Side-chain edits in a minibinder against a Bacteroides MG10 domain protein

A surface made largely of β-strands poses a mixed chemical problem: a binder must satisfy exposed backbone groups, cover nonpolar side chains and accommodate the charges scattered among them. The target here is a bacterial alpha-2-macroglobulin MG10 domain-containing protein from Bacteroides sp., possibly a single domain of it, and the binder has 65 residues. All structures and binding outcomes described here come from computation, not measurement.

Target sequence: MYAQFNEEFGKITRYGTAGLSVDKVIYAERVADGKKQLQLITAANPLQVGDRVVVRLTIRLDRDMDFVQIKDRLAACMEPLNPVSGYRWSAGGGCYVEVKDASTQMFFSSMSKGVHVWENTYVVSRPGTYEAGIATVQGAYTPEYSAHSASTTLEVAN

Starting binder sequence: ERNRTLTFKHGGKDYSVELSENRPRVLEISDEDYFIFSLQENDTIFIDYVSDDYEYHYYAKLVEQ

Backbone model:
Amino acid sequence: MYAQFNEEFGKITRYGTAGLSVDKVIYAERVADGKKQLQLITAANPLQVGDRVVVRLTIRLDRDMDFVQIKDRLAACMEPLNPVSGYRWSAGGGCYVEVKDASTQMFFSSMSKGVHVWENTYVVSRPGTYEAGIATVQGAYTPEYSAHSASTTLEVAN
Amino acid sequence: ERNRTLTFKHGGKDYSVELSENRPRVLEISDEDYFIFSLQENDTIFIDYVSDDYEYHYYAKLVEQ
């Protein structure tokens, strides 16, 4: 079974401590023929009111860390698909997710060195141009050990 | 939910990863680069590749024989 690749690329701007990063990307989640798929949001493929979006946070740590906080500030048009706060448990430690109207926060008792992907799903409820907000990551033991994502603009067509 | 195996070459090396629908799969190549694979329900694979300060987006379509 073969995979075909088509390349599209861009430069990542990183802010904060070297060796720590958080990248935030917003994808459209569309359904065609009953099948879900992620799509890039472009001028040729814009968001529309009622669309689902997936916010993907990619966190990279150059070392193991205890107690990590991630705060993702949301565009005003984004409403949580599942507004339930709660604990989630993994082999690498515990995580508490706090879902609020304007942000989603995640609290990790520990995170291992490496790359971690976190995805949250929202519905866009209003047309317009919005600041997509930044995500931040910070270590409680080393408050100077922090990073944030770049600010972007989210456009929603009617 | 179906599992699929993706095989590919990168940097002259062969890799094989098992993917599940709607569950992103991270493959760390080195301290400097990694892939994130997202197997979609239509058997396409949405791929993010990050190398240093650059990210690349790929769409892959599984080709049946």

In the starting model, binder strands 3 and 4 cover target Thr58, Val115 and Val117. Strand 5 meets target Tyr27, Leu38, Leu40 and Arg56, while strand 6 runs alongside the target's N-terminal segment. Each design applies its edits to the binder that is the running best, initially the starting sequence, and is compared with it.

The first design, Asn22Val, gives a predicted loss of binding. This loop asparagine only grazes target Lys36, and valine makes no lasting contact. Binder Tyr58 also slips off target Asn6, but these small changes do not clearly explain the result.

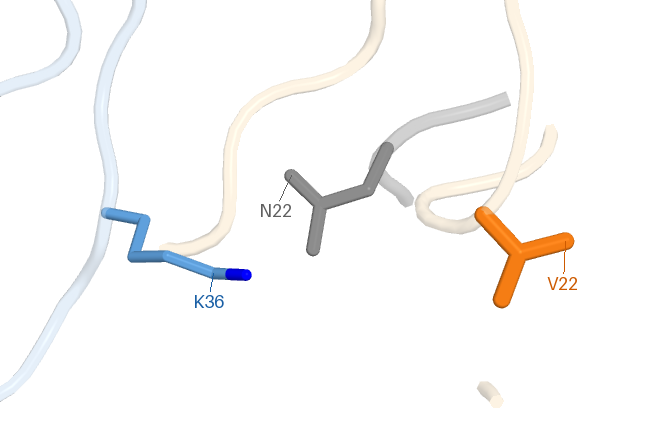
Asn22Val near target Lys36, with the old side chain gray, the new one orange and target residues blue. Throughout, dashed lines are the polar contacts of just the one model drawn; the text counts only contacts that most of the models share.

Asp31Lys is predicted to diminish binding sharply. The loop aspartate makes a backbone hydrogen bond with target Arg60, whereas the variant has no reliably placed complex. A positive charge so near that arginine is a plausible cause.

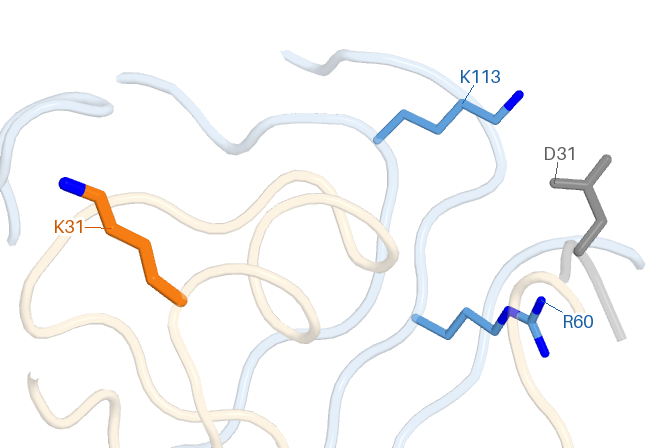
Asp31Lys overlaid on the earlier pose, with target Arg60 and Lys113.

For Ile36His, the predicted loss is large. Isoleucine on strand 4 rests against target Arg56, Thr58 and Val117, and with histidine the binding arrangement becomes uncertain. A flat, polar ring probably fits poorly where a branched hydrocarbon sat.

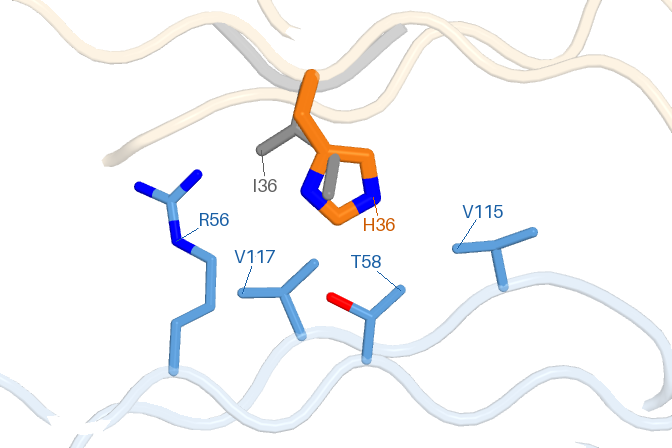
Ile36His overlaid on the earlier pose, with target Arg56, Thr58, Val115 and Val117.

Together, Glu41Asp, Phe46Met, Tyr54Phe and Lys61Tyr bring a large predicted loss. Asp41 preserves the loop's contacts with target Lys35 and Lys36, and Tyr61 gains backbone pairing with target Gln4. However, Met46 on strand 5 no longer reaches target Leu40, and Phe54 on strand 6 leaves target Lys11. Binder Glu55 also comes close to the like-charged target Asp23. Reduced packing and repulsion may both contribute, though no edit is isolated.

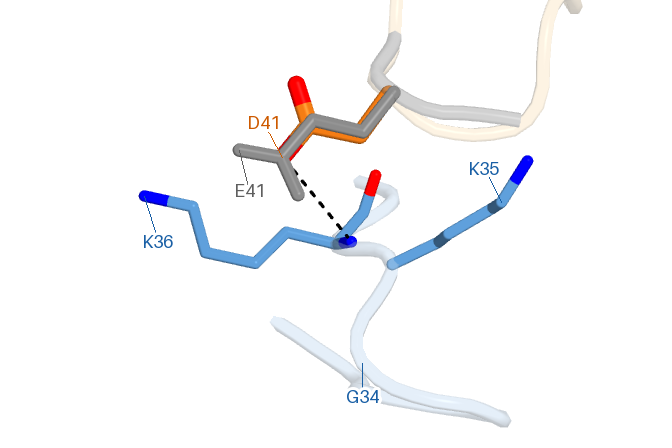
Glu41Asp with target Gly34, Lys35 and Lys36.

Glu64Val is predicted to diminish binding. Neither side chain at this loop position near the C-terminus touches the target steadily. Binder His57 loses its packing against target Glu8, but the contacts show no direct link to the edit.

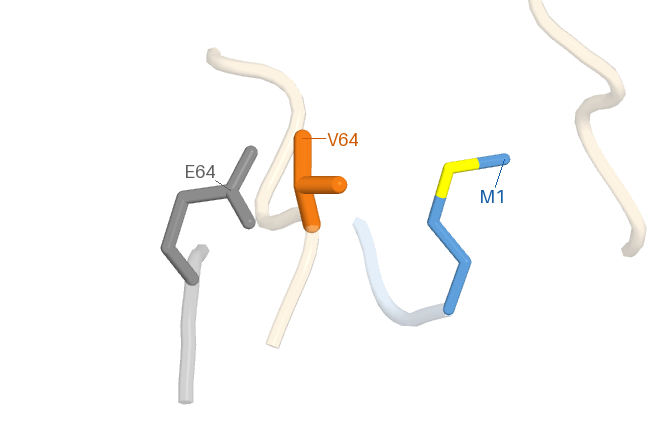
Glu64Val with target Met1.

The next design combines Glu28Arg, Tyr34Trp, Glu41Tyr and Asp53Ala, for a severe predicted loss. In the running best, Glu28 hydrogen-bonds to the backbone of target Val115, Tyr34 covers target Thr58 and Val115, Glu41 pairs with target Lys36, and Asp53 forms a salt bridge with target Arg14. The variant cannot be placed with confidence. Removing so much negative charge may suit this partly basic surface badly, but the cause is unresolved.

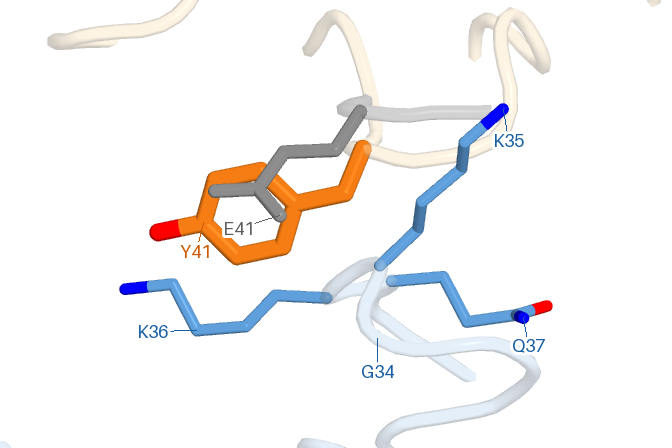
Glu41Tyr overlaid on the earlier pose, with target Gly34, Lys35, Lys36 and Gln37.

A large predicted loss follows Val26Glu. The strand 3 valine lies against target Val115 and Val117, and no dependable complex emerges once it is replaced. Burying a carboxylate against these valines would probably cost hydration without supplying a charged partner.

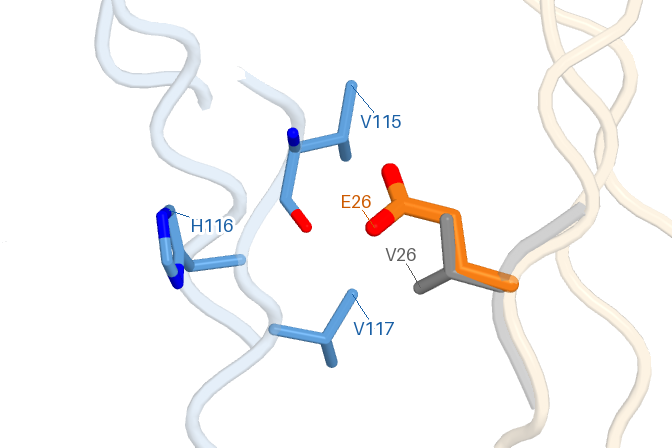
Val26Glu overlaid on the earlier pose, with target Val115, His116 and Val117.

Arg4Val, Tyr34Lys, Ile36Asn and Leu62Val are jointly predicted to diminish binding greatly. Binder Arg4 and Leu62 have no persistent target contact, while Tyr34 and Ile36 cover the patch around target Thr58. Polar replacements on that patch are a reasonable suspect, but the variant's position is too uncertain to tell.

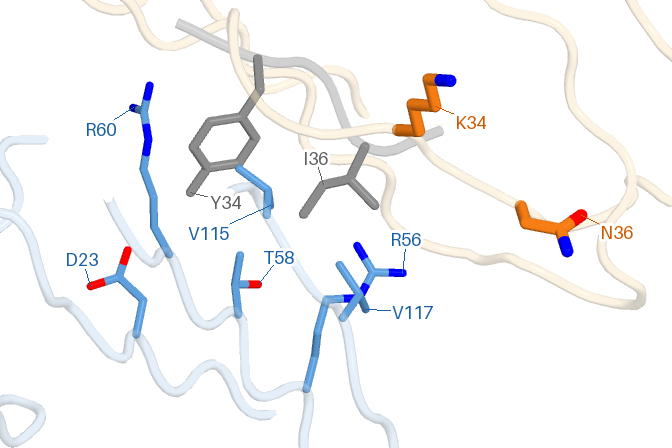
Tyr34Lys and Ile36Asn overlaid on the earlier pose, with target residues including Arg56, Thr58, Val115 and Val117.

With Asp53Ile, Tyr59Ile, Lys61Gln and Val63Thr, the outcome is a predicted loss. Binder positions 59, 61 and 63 gain backbone hydrogen bonds to target Asn6, Gln4 and Tyr2, respectively. Ile53 keeps its backbone pairing with target Ile12 but cannot form the salt bridge to target Arg14. Binder Ile36, Phe46 and Val50 also lose some packing. The extra backbone pairing apparently fails to repay these side-chain losses.

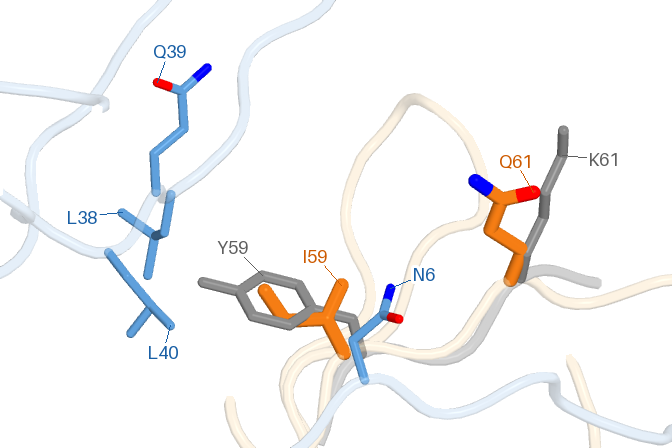
Tyr59Ile and Lys61Gln with target Asn6, Leu38, Gln39 and Leu40.

Asn42Glu, Phe46Val, Tyr54Thr and Tyr58Phe produce a large predicted loss. The original residues meet, in order, target Lys35, the Tyr27/Leu38/Leu40 cluster, Lys11, and Phe5 with Asn6. No trustworthy arrangement remains for the variant. Shrinking the aromatic side chains at binder positions 46 and 54 could leave gaps, although the edits cannot be separated.

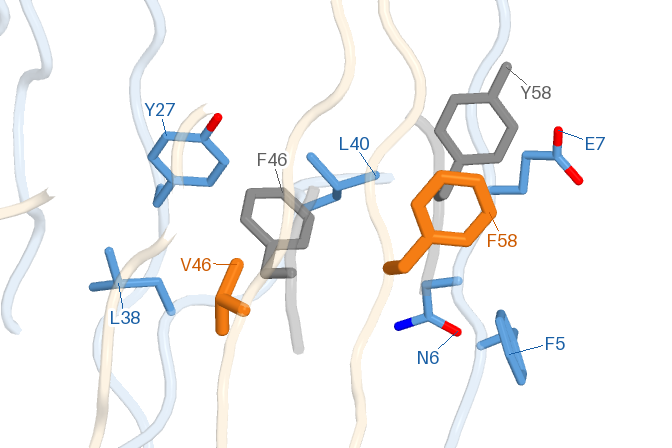
Tyr58Phe and Phe46Val with target Phe5, Asn6, Glu7, Tyr27, Leu38 and Leu40.

Leu62Ile is predicted to diminish binding steeply. The loop leucine has no steady partner on the target, yet its isomer leaves the complex poorly defined. The contacts do not explain this.

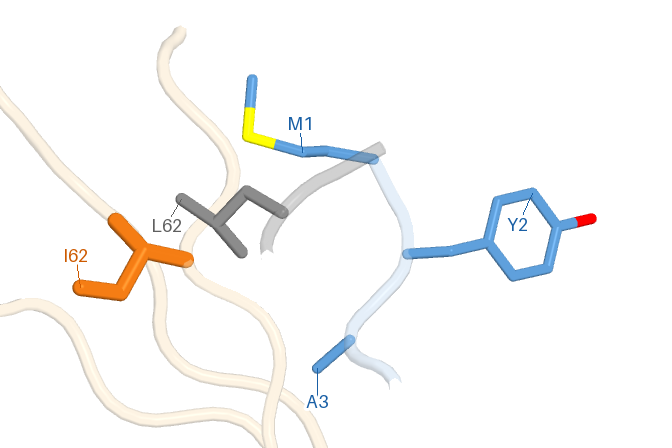
Leu62Ile overlaid on the earlier pose, with target Met1, Tyr2 and Ala3.

The combination of Asp31Ile, Tyr34Trp, Glu41Pro and Ala60Phe yields a large predicted loss, with no credible placement of the binder. Proline lacks an amide hydrogen and could disrupt the backbone pairing of binder position 41 with target Lys36. Larger rings might crowd target Thr58 and Val115 at position 34, or target Ala3 and Gln4 at position 60. The effect of isoleucine beside target Arg60 cannot be singled out.

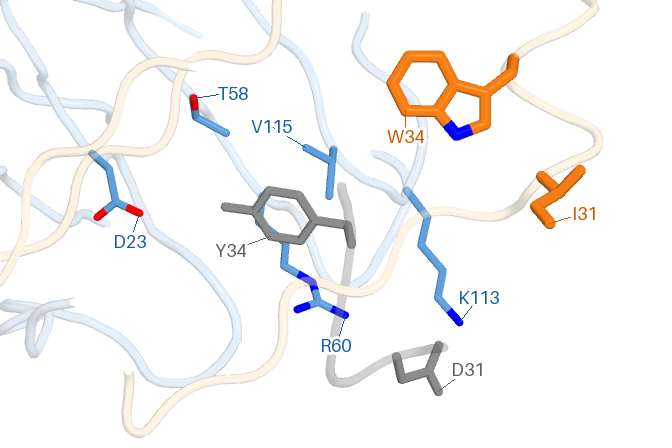
Tyr34Trp and Asp31Ile overlaid on the earlier pose, with target residues including Thr58, Arg60 and Val115.

Glu32Arg leaves predicted binding essentially unchanged. Either side chain merely brushes target Arg60, so this loop position seems peripheral enough to tolerate a charge reversal. The starting sequence is still the running best.

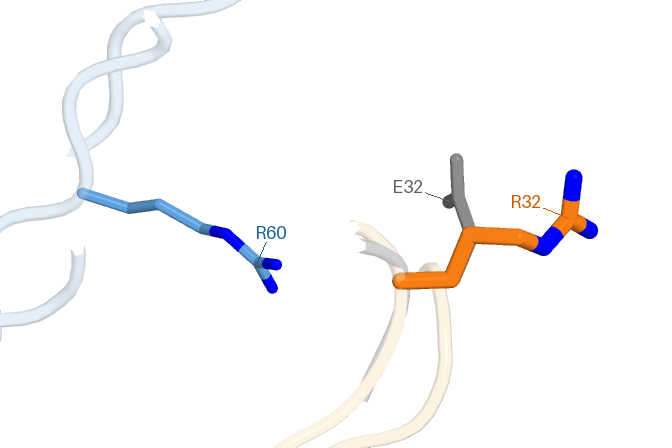
Glu32Arg with target Arg60.

Glu55Arg is predicted to boost binding. On strand 6, arginine retains the backbone pairing with target Gly10 and the contact with target Ile12, while adding packing against target Val25 and a salt bridge to target Asp23. Its long aliphatic stem and positive tip appear to suit a nonpolar patch bordered by an acid. Nearby, binder His57 lets go of target Glu8, while binder Tyr59 and Lys61 gain backbone pairing with target Gln4 and Tyr2. This design becomes the running best.

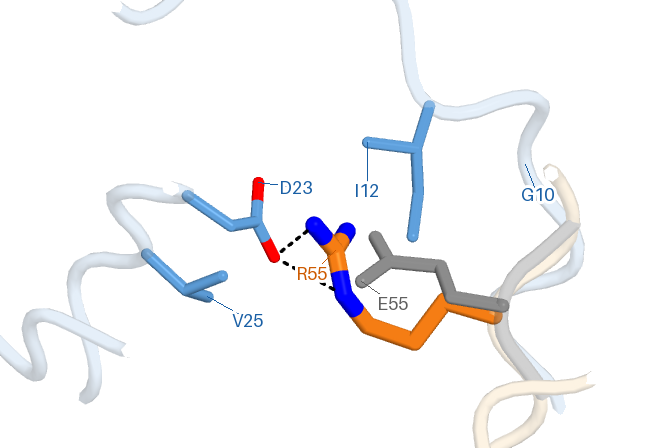
Glu55Arg with target Gly10, Ile12, Asp23 and Val25.

Tyr58Phe makes little difference to predicted binding and is not retained. The strand 6 ring stays against target Phe5 and adds Asn6, while the backbone pairing just gained by binder Tyr59 and Lys61 disappears. The hydroxyl appears dispensable.

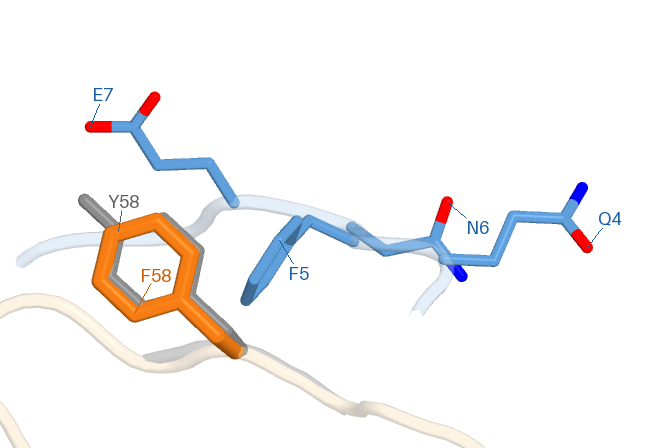
Tyr58Phe with target Gln4, Phe5, Asn6 and Glu7.

Gln40Asn causes a large predicted loss. Glutamine on strand 4 lies against target Gln37 and Leu38 and hydrogen-bonds to the Leu38 backbone. With asparagine, the complex is no longer well determined. The shorter side chain may hold this region less well in the present sequence context.

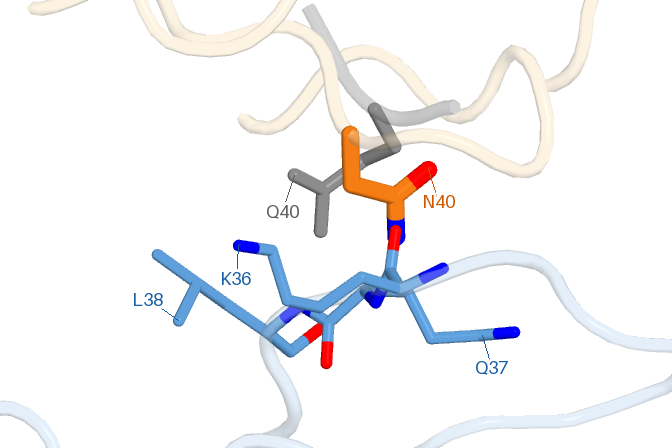
Gln40Asn overlaid on the earlier pose, with target Lys36, Gln37 and Leu38.

Asp31Leu, Ser38Thr, Gln40Asn and His57Phe together give a predicted gain. Leu31 keeps the backbone hydrogen bond with target Arg60 and adds contacts with target Leu61, Asp62 and Gly114. Thr38 preserves the hydrogen bond to target Arg56 and reaches target Leu38. Asn40 stops packing against that leucine but still bonds to its backbone. Phe57 covers target Tyr27 as well as Leu40, which histidine already touched.

Broader nonpolar coverage probably explains the gain, and Thr38 may replace the packing that Asn40 gives up. That would account for Gln40Asn being tolerated here but not alone, although no edit can be credited individually. All four are carried into the new running best.

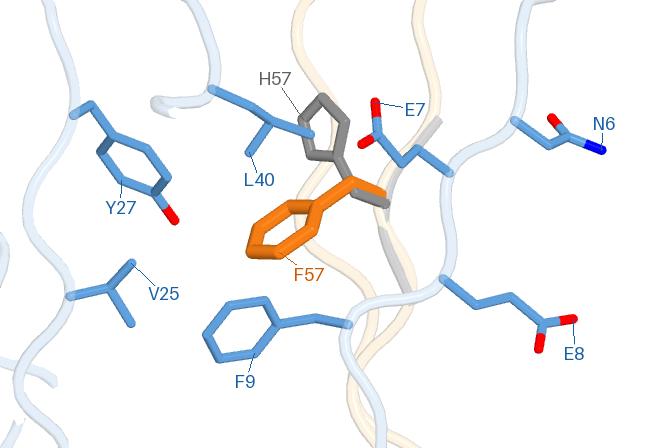
His57Phe with target residues including Val25, Tyr27 and Leu40.

Glu28Arg, Ile36Leu, Asp52Asn and Tyr59Met are predicted to diminish binding markedly, and the variant has no convincing fit to the target. The edits remove the glutamate that bonds to target Val115, reshape the side chain over target Val117, and delete the tyrosine hydroxyl that can bond to the backbone of target Leu40. Binder Asp52 only skims target Arg14. Which change matters most is unknown.

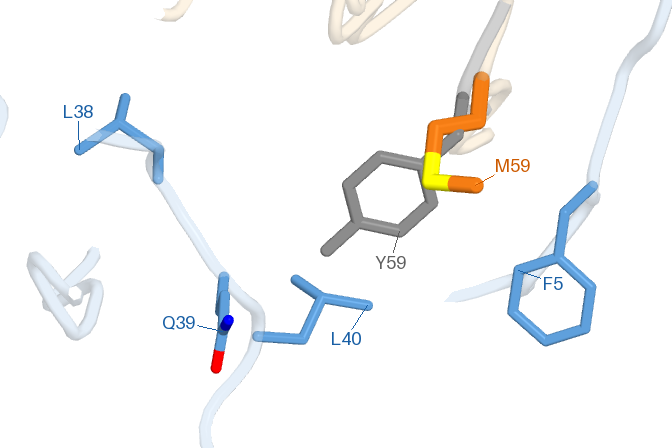
Tyr59Met overlaid on the earlier pose, with target Phe5, Leu38, Gln39 and Leu40.

The best design overall carries Asp31Leu, Ser38Thr, Gln40Asn, Glu55Arg and His57Phe. It shows a large predicted gain over the start, and its interface is modelled with confidence.

Final binder sequence: ERNRTLTFKHGGKDYSVELSENRPRVLEISLEDYFIFTLNENDTIFIDYVSDDYRYFYYAKLVEQ

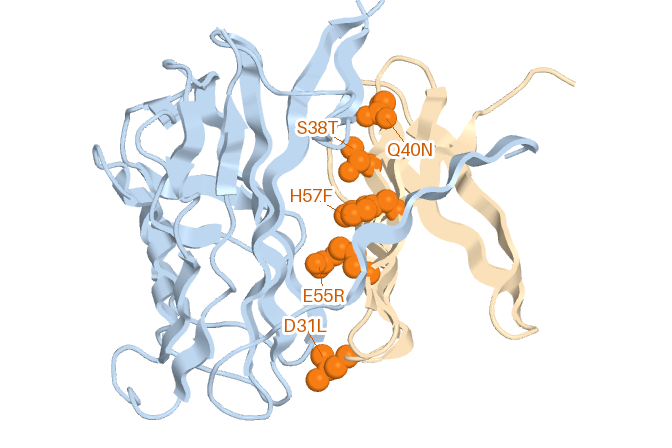
The final complex, with the target pale blue, the binder pale orange and side chains that differ from the start as orange spheres.

For this target, the predictions favor a nonpolar core of binder Val26 and Ile36 over target Val115 and Val117, flanked by Tyr34, with aromatic rings at binder positions 46 and 57 over target Tyr27 and Leu40. They favor charges matched to local partners: binder Arg55 with target Asp23, binder Asp48 with target Arg56, and binder Asp53 with target Arg14. The best model also keeps hydrogen-bonding side chains at binder positions 28, 38 and 40, leucine at 31, and backbone pairing through 41, 53, 55 and 59. Support for Leu31, Thr38 and Phe57 comes only from a combined design, and the roles of Tyr34, Phe46, Asp48 and Asp53 rest largely on modelled contacts.

The predictions disfavor charged or polar replacements at binder positions 26 and 36, lysine at 31, and shortening Gln40 on its own. Positions 32 and 58 tolerate the edits tried there, but the results at 22, 62 and 64 show that a residue with little target contact is not necessarily free to change.